# Shaping a minibinder for Entamoeba COMM domain-containing protein 3

The target is COMM domain-containing protein 3 from Entamoeba.

Target sequence, possibly a single domain: MEIPDGVCKELNQELTVLSEDQLKTQCENIVQEICNGDEMDSRSDTLYECICLVFLEGAKNDIEKDQFMEVLEANEIGNKQKRSVLAEIYDLHKEVLRNILKETTTILTKIIGVSWKLDFFVRPEHKEISPVFLVTLKTKEQNNEGKLDFVCTHEEMEDLITKLKDAQQQIERSASHV

Starting binder sequence: SDYEELAEQAVSLILALAEEYEEIKEEEDEDETEEYAEILADVIKFLFALANGLSPDEVEVIVVNGKIIIIR

In silico complex, binder last:
Amino acid sequence: MEIPDGVCKELNQELTVLSEDQLKTQCENIVQEICNGDEMDSRSDTLYECICLVFLEGAKNDIEKDQFMEVLEANEIGNKQKRSVLAEIYDLHKEVLRNILKETTTILTKIIGVSWKLDFFVRPEHKEISPVFLVTLKTKEQNNEGKLDFVCTHEEMEDLITKLKDAQQQIERSASHV
Amino acid sequence: SDYEELAEQAVSLILALAEEYEEIKEEEDEDETEEYAEILADVIKFLFALANGLSPDEVEVIVVNGKIIIIR
Repeated sequence: MEIPDGVCKELNQELTVLSEDQLKTQCENIVQEICNGDEMDSRSDTLYECICLVFLEGAKNDIEKDQFMEVLEANEIGNKQKRSVLAEIYDLHKEVLRNILKETTTILTKIIGVSWKLDFFVRPEHKEISPVFLVTLKTKEQNNEGKLDFVCTHEEMEDLITKLKDAQQQIERSASHV
Repeated sequence: SDYEELAEQAVSLILALAEEYEEIKEEEDEDETEEYAEILADVIKFLFALANGLSPDEVEVIVVNGKIIIIR
């Protein structure tokens, strides 16, 4: 189980201002919000995101309470008392969290459109002209429209198409078993 | 041109997969929806990596209660 250094730093900052009782209350609330999926979209504070990641990563890897404590200690997260609170809450809810990971309904941002622009990258020193695809995914989440922009080279576009075809093929195999 | 055909193929595939996923969500079959989400996770990982200039190997995706959580 690996915890990103950025998460460890942000979590420690959040832990510094919490008592053990406040931490316990916050973690219980966070677990309840994880279990109550629809409300998960409305909360995005730093403590929520860090605890969510650490607990779910632990549950994904089926980490036992003692090993969870060791991971927290190795990453220098909190003090002994706060690590004990985190590990206790994790252990109490691990099986519920594992069931959620197993039975999770994925809410992909609804893709409502795709547009692209072909452009050419010119390298005068090499006398090369290379295609560049400027792709925009138009998204909608509840009442908010958004977009995801990315740039593909020719090779990256071919890789994307391969992954899309692989996904379509897997979906077709799954549907034929129904 | 050939480049335009490649881009249109990607557009068609993206829209087809998005429509299929939305149809499955409307049927409210949680097991089927989760299965499709796991299949799409590799595509989402690849798209996120491209959008942020990362290698796909640097990105991990977890699906939780219908929310995709990206772990780096």

All structures here are computed rather than measured, so read every effect on binding as a prediction.

## The first helix and first strand

The Gln9→Leu + Glu60→Gln variant is predicted to bind about as strongly as the starting design, which remains the running best. Leu9, in the binder's first helix, rests against target Ile161 just as glutamine does, so the greasier side chain finds no new partner. Binder Glu60, in the first strand, has no lasting contact, and Gln60 only grazes target Pro4, Leu53 and Glu57.

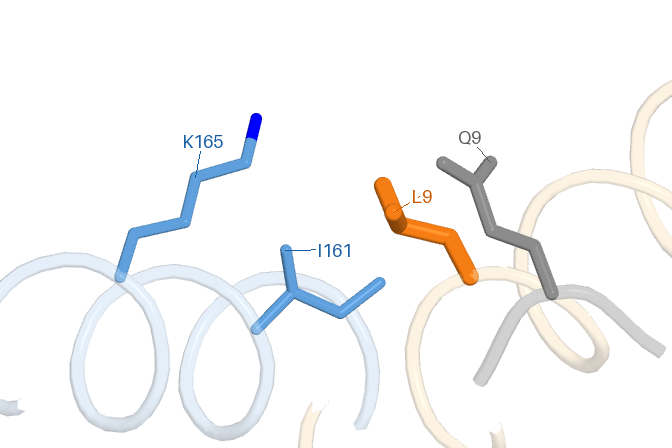
Gln9→Leu beside target Ile161 and Lys165, with the old side chain in gray, the new one in orange and target residues in blue. In every panel, a dashed line is a polar contact in that particular model; the text follows the consensus of the predictions, so the two can differ.

When Glu34→Asp + Val63→Ile is introduced, the modeled complex is about as tight as before, and neither change is kept. In the binder's second helix, Asp34 forms a salt bridge to target Lys102 that glutamate lacks. Binder Ile63 retains valine's contact with target Thr104 and adds a backbone hydrogen bond. These gains may be offset elsewhere: binder Lys45 approaches the like-charged target Lys60, and binder Lys67 leaves target Met40.

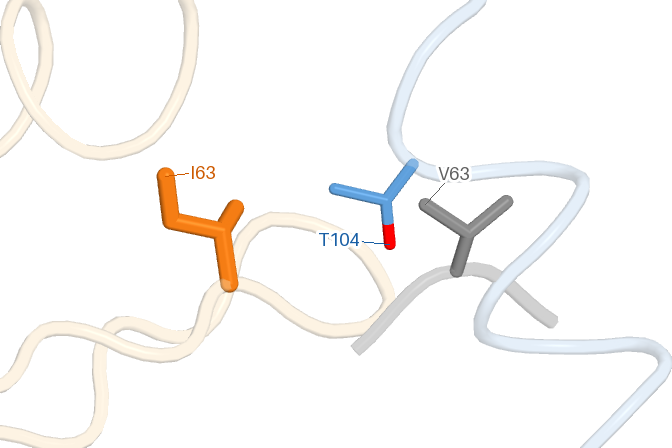
Val63→Ile beside target Thr104, with the old binder overlaid on the new pose.

## The two helices and their neighbors

With the running best as the baseline, Glu34→Tyr + Leu50→Tyr lowers predicted affinity. Neither residue at binder position 34 engages the target, which points toward position 50. There, leucine lies against target Phe150 and Glu156, whereas tyrosine trades Phe150 for Cys152. Losing that hydrophobic pairing is a plausible cost, although the two changes cannot be separated.

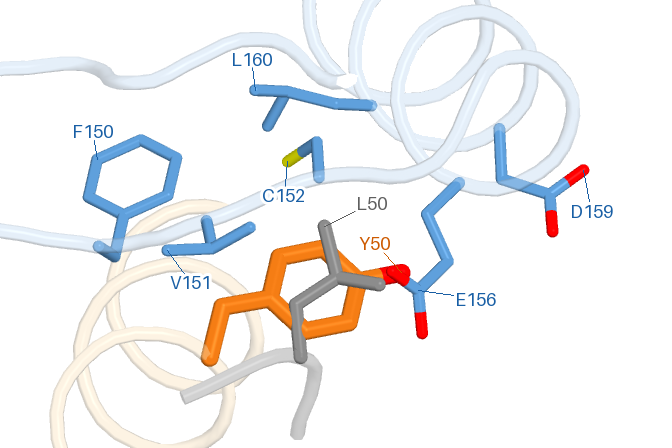
Leu50→Tyr among target Phe150, Cys152, Glu156 and Leu160.

The Glu34→Gln + Ile62→Glu variant is expected to bind about as strongly as the running best and is set aside. Binder position 34 again has no stable partner. In the first strand, Ile62 only brushes target Glu57 and Leu101, while Glu62 settles against target Lys60. The binder also moves, gaining contact with target Leu148 but losing Leu56 and the hydrogen bond to Thr104, so gains and losses may cancel.

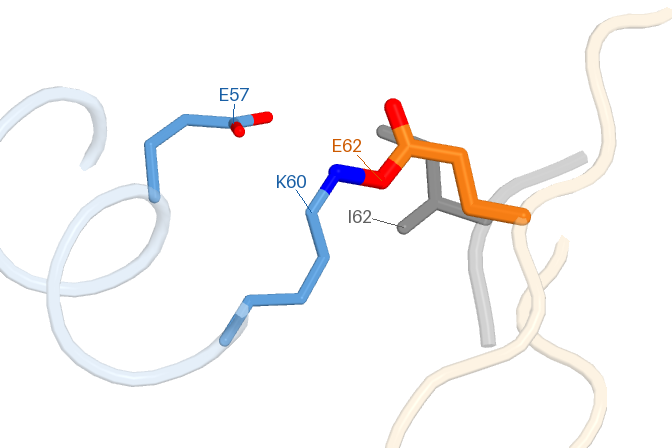
Ile62→Glu near target Glu57 and Lys60, with the old binder overlaid on the new pose.

When Glu8→Asp + Phe46→Tyr is introduced, the predicted complex is weaker. Binder Asp8 turns a glancing contact with target Trp116 into a hydrogen bond, and binder Tyr46 keeps phenylalanine's target neighbors, Asp159, Leu160 and Lys163. These local contacts do not explain the decline. Links to target Leu56, Thr104 and Met40 disappear elsewhere, but each is also lost in a design that holds level.

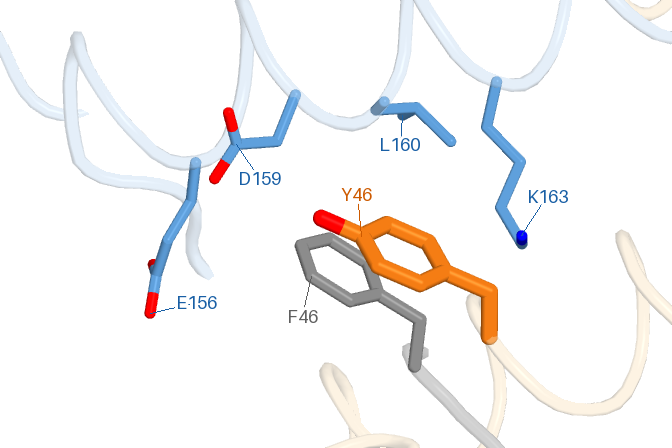
Phe46→Tyr beside target Glu156, Asp159, Leu160 and Lys163.

Relative to the running best, Ile14→Arg + Phe46→Leu sharply lowers predicted affinity, and the binder can no longer be placed reliably on the target. Binder Ile14 normally sits among target Ile111, Val114, Leu137 and Leu164, a hydrophobic cluster that probably cannot accommodate a long, charged arginine. Leu46 also removes the aromatic ring lying along target Asp159, Leu160 and Lys163, so both changes may contribute.

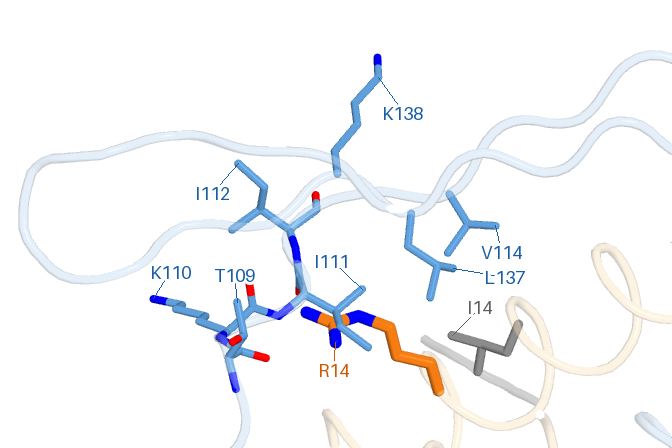
Ile14→Arg overlaid on the earlier design's pose, near target Ile111, Val114 and Leu137.

## The loops and the helical face

The Asn65→Ser + Arg72→Trp variant is predicted to bind about as strongly as the running best, which stays in place. In a binder loop, Asn65 touches target Gly37 and makes a backbone hydrogen bond to target Thr104; serine merely skims target Leu53. At the binder's tail, tryptophan reaches target Glu103, where arginine has no regular partner. The binder repositions, apparently exchanging one set of contacts for another of similar worth.

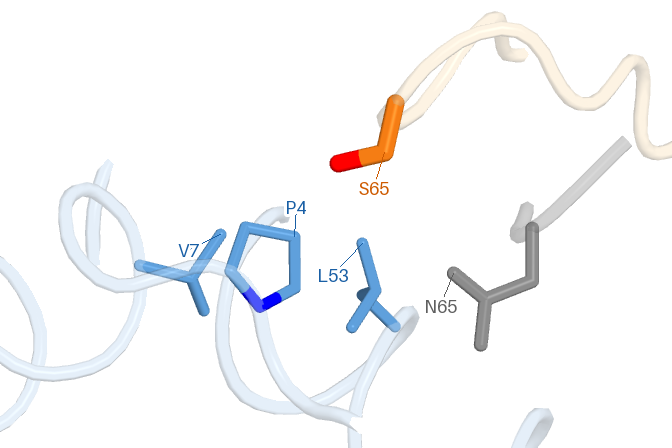
Asn65→Ser near target Pro4, Val7 and Leu53, with the old binder overlaid on the new pose.

When Glu4→Leu + Ala51→Ser is introduced, the modeled complex is weaker. Binder Leu4 meets target Trp116, as glutamate does. Binder Ala51 lightly touches target Asp149 and Phe150, and serine there hydrogen bonds to the Asp149 backbone. A hydroxyl must shed water to make such a bond, which may cancel its benefit. Contacts with target Leu56 and Met40 also lapse, and the cause remains uncertain.

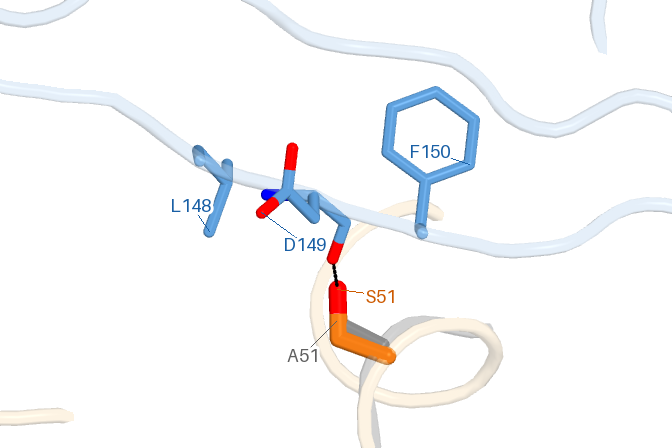
Ala51→Ser beside target Leu148, Asp149 and Phe150, with the old binder overlaid on the new pose.

Against the running best, Ile14→Asp + Leu17→Phe greatly lowers computed affinity, leaving no trustworthy model of the complex. Aspartate would bring a charge into the hydrophobic cluster around binder Ile14, and phenylalanine may crowd binder Leu17's place against target Leu164, Ala167 and Gln168. Designs with either charge at position 14 fare very poorly, suggesting that it needs a nonpolar side chain, though each carries a second change.

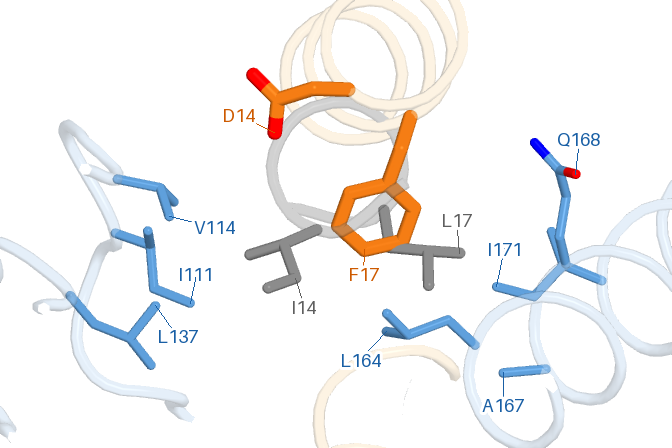
Ile14→Asp + Leu17→Phe overlaid on the earlier design's pose, near target Ile111, Val114, Leu137, Leu164 and Ala167.

## The first strand and the binder's ends

The Glu4→Pro + Ile62→Trp variant is predicted to bind more strongly and becomes the running best. Where binder Ile62 hardly reaches the target, tryptophan spreads across target Leu56, Glu57, Lys60 and Leu101. Its broad ring can cover both leucines and the carbon stems of the charged residues, which likely outweighs a lost hydrogen bond from binder Asn65 to target Thr104. Binder Pro4 preserves the contact with target Trp116 and may help too, since proline often suits a helix's first turn.

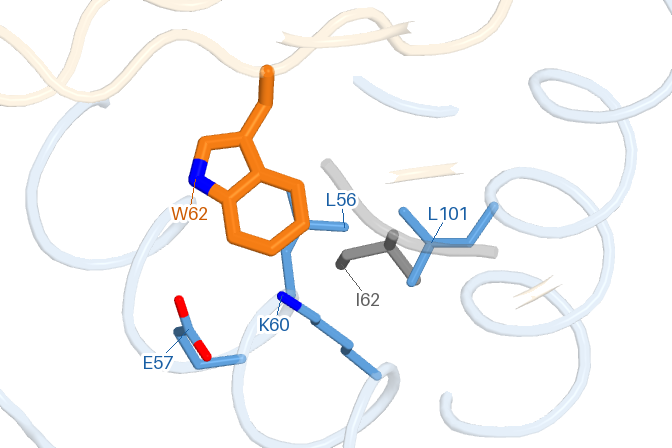
Ile62→Trp among target Leu56, Glu57, Lys60 and Leu101, with the old binder overlaid on the new pose.

When Glu34→Asn + Arg72→Glu is added to this new running best, the predicted complex is weaker. Binder Glu34 now sits just within reach of target Arg98 and Lys102, and asparagine gives up that faint contact. Binder Arg72 grazes target Glu49, whereas Glu72 lies close to target Glu10, another negative charge. Both changes plausibly worsen the match of charges at the rim.

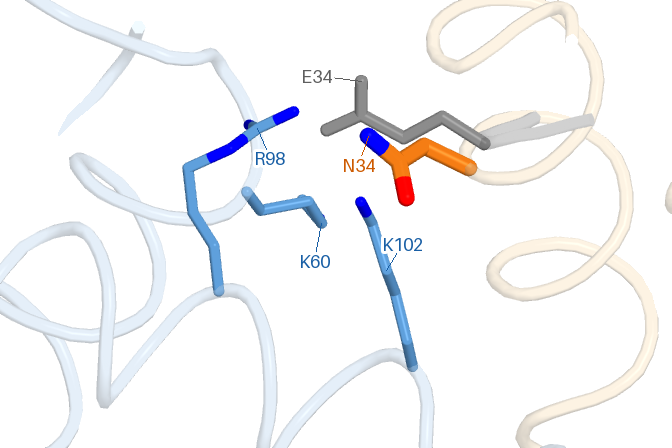
Glu34→Asn near target Lys60, Arg98 and Lys102, with the old binder overlaid on the new pose.

## Where the helices meet the target's strands

With the running best as the baseline, Ala7→Gly + Val11→Lys leaves predicted affinity about level, and the pair is not adopted. Binder Ala7 nestles against target Trp116 and Phe133; glycine loses that packing but makes a backbone hydrogen bond to Trp116. Binder Lys11 keeps valine's contact with target Val114 and extends to Trp116. Its longer reach may make up for the missing methyl group.

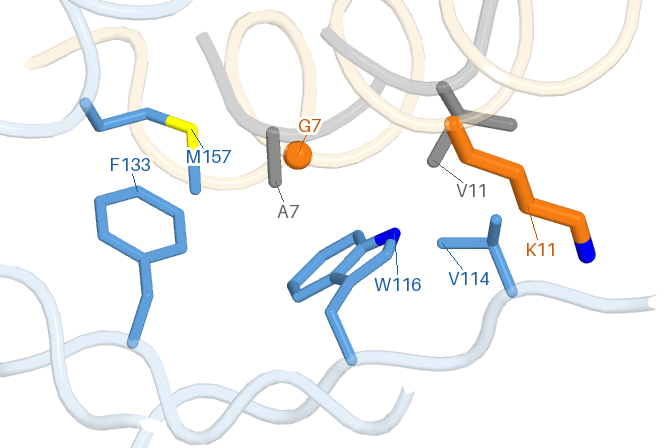
Ala7→Gly + Val11→Lys beside target Val114, Trp116, Phe133 and Met157.

The Val11→Lys + Leu47→Ile variant is expected to bind more strongly, and both changes join the running best. Binder Lys11 lies along target Val114 and hydrogen bonds to its backbone, which valine's side chain cannot do. Binder Ile47 meets target Phe150 and Leu160, as leucine does, and binder Pro4 gains target Leu118. The hydrogen bond is a tempting explanation, but lysine brings no net gain alongside Gly7, so retaining Ala7 or reshaping position 47 may also matter.

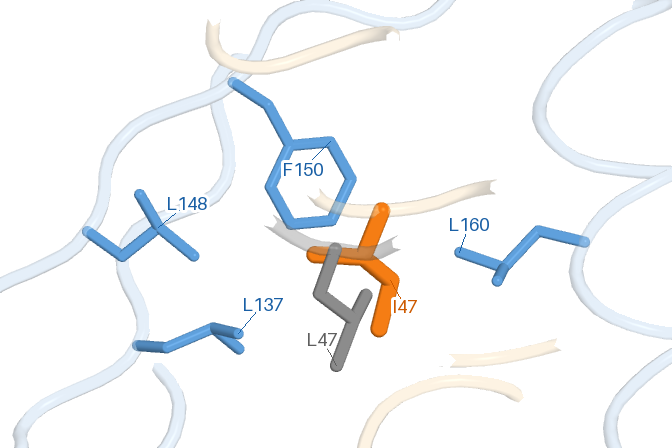
Leu47→Ile among target Leu137, Leu148, Phe150 and Leu160.

## Along the target's helices

When Glu32→Asn + Leu40→Thr is introduced, the modeled complex is about equally tight, and the running best stands. Binder position 32 has no persistent target contact in either form. Binder Leu40 touches target Thr105 and Leu108, while the smaller threonine retains only Leu108. Its methyl group may preserve enough nonpolar contact for this site.

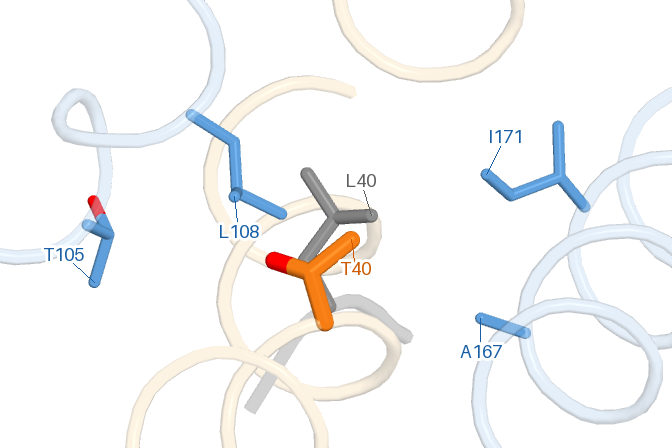
Leu40→Thr near target Thr105, Leu108, Ala167 and Ile171.

Compared with the running best, Asn65→Lys + Lys67→Tyr keeps computed affinity near baseline and is not carried forward. Binder Asn65 hydrogen bonds to the backbone of target Ile34 and Cys35, and binder Lys67 forms a salt bridge and a hydrogen bond with target Glu33. Neither replacement holds a contact, and the binder settles differently. The level outcome suggests that these polar links are dispensable, perhaps because water competes for them.

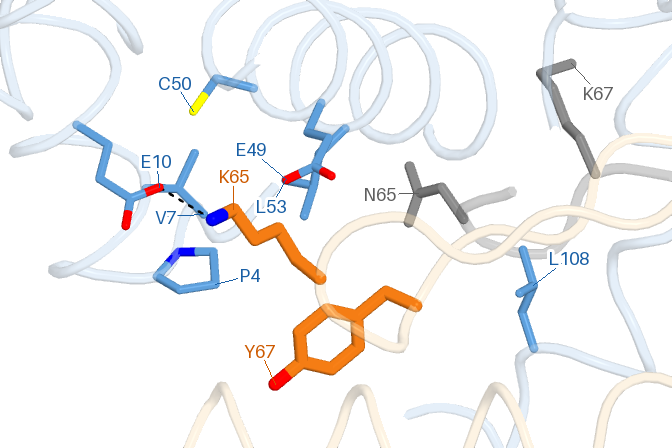
Asn65→Lys + Lys67→Tyr with target Pro4, Val7, Glu10, Glu49 and Leu53, the old binder overlaid on the new pose.

The Ala18→Ile + Lys25→Tyr variant is predicted to bind far less strongly. Binder Ala18 fits against target Leu108, and isoleucine additionally reaches target Ile111. However, binder Ile14 loses target Ile111 and Leu137, and binder Leu17 loses target Gln168, suggesting that the extra bulk pries neighbors away. Binder Tyr25 also gives up lysine's faint contact with target Thr106 and Thr109.

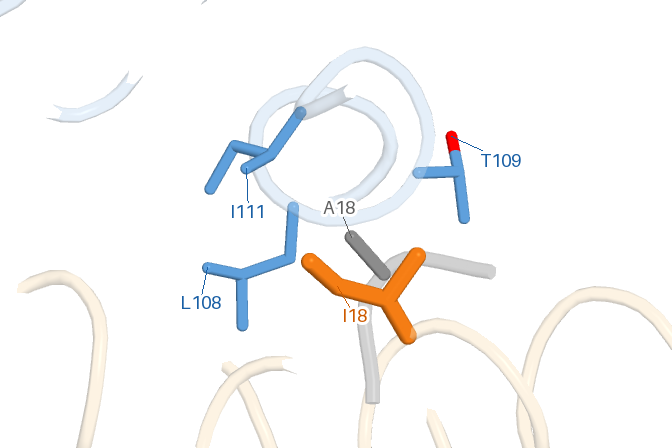
Ala18→Ile beside target Leu108, Thr109 and Ile111.

When Val43→Glu + Phe46→Trp is introduced, the predicted complex is much weaker. Binder Val43 rests against target Lys163 and Leu164; glutamate exchanges Leu164 for Ala167 and brings a charge to a largely nonpolar face. Binder Phe46 spans target Glu156, Asp159, Leu160 and Lys163, but tryptophan retains only Lys163. A partly buried charge and an oversized ring could each be responsible.

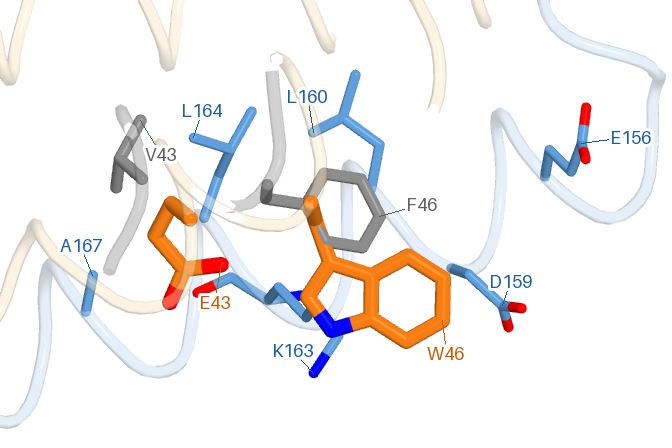
Val43→Glu + Phe46→Trp beside target Glu156, Asp159, Leu160, Lys163, Leu164 and Ala167.

## The whole interface

The best design overall carries Glu4→Pro + Val11→Lys + Leu47→Ile + Ile62→Trp. It is predicted to bind far better than the start, with moderate confidence in the modeled interface.

Final binder sequence: SDYPELAEQAKSLILALAEEYEEIKEEEDEDETEEYAEILADVIKFIFALANGLSPDEVEVWVVNGKIIIIR

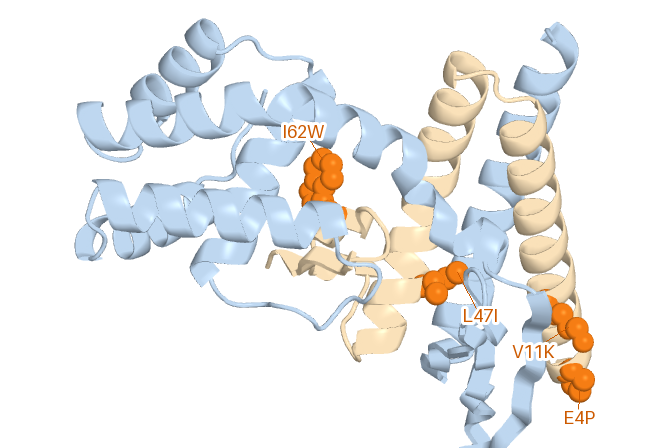
The final complex, with the target in pale blue, the binder in pale orange and side chains that differ from the start as orange spheres.

The predictions favor a closely fitted hydrophobic face on the binder's two helices. On the first, position 14 calls for a nonpolar side chain such as isoleucine against target Ile111, Val114, Leu137 and Leu164, supported by binder Leu17 and a small Ala18. On the second, Val43, Phe46, Ile47 and Leu50 cover target Phe150 and the helix bearing Leu160 and Leu164. Binder Tyr3 also makes broad contact around target Phe120 and Phe133, though no design varies it.

Around that core, the predictions favor a large aromatic at binder position 62, against target Leu56 and Leu101, together with proline at 4. They also favor lysine at binder position 11, reaching the backbone of target Val114, together with isoleucine at 47. Each gain belongs to a pair of changes.

The modeled losses, also from paired changes, argue against charge at binder positions 14 and 43, extra bulk at 17, 18 and 50, replacing Phe46, and an acidic tail near target Glu10. New hydrogen bonds and salt bridges do not reliably improve predicted binding, so preserving the hydrophobic fit comes first.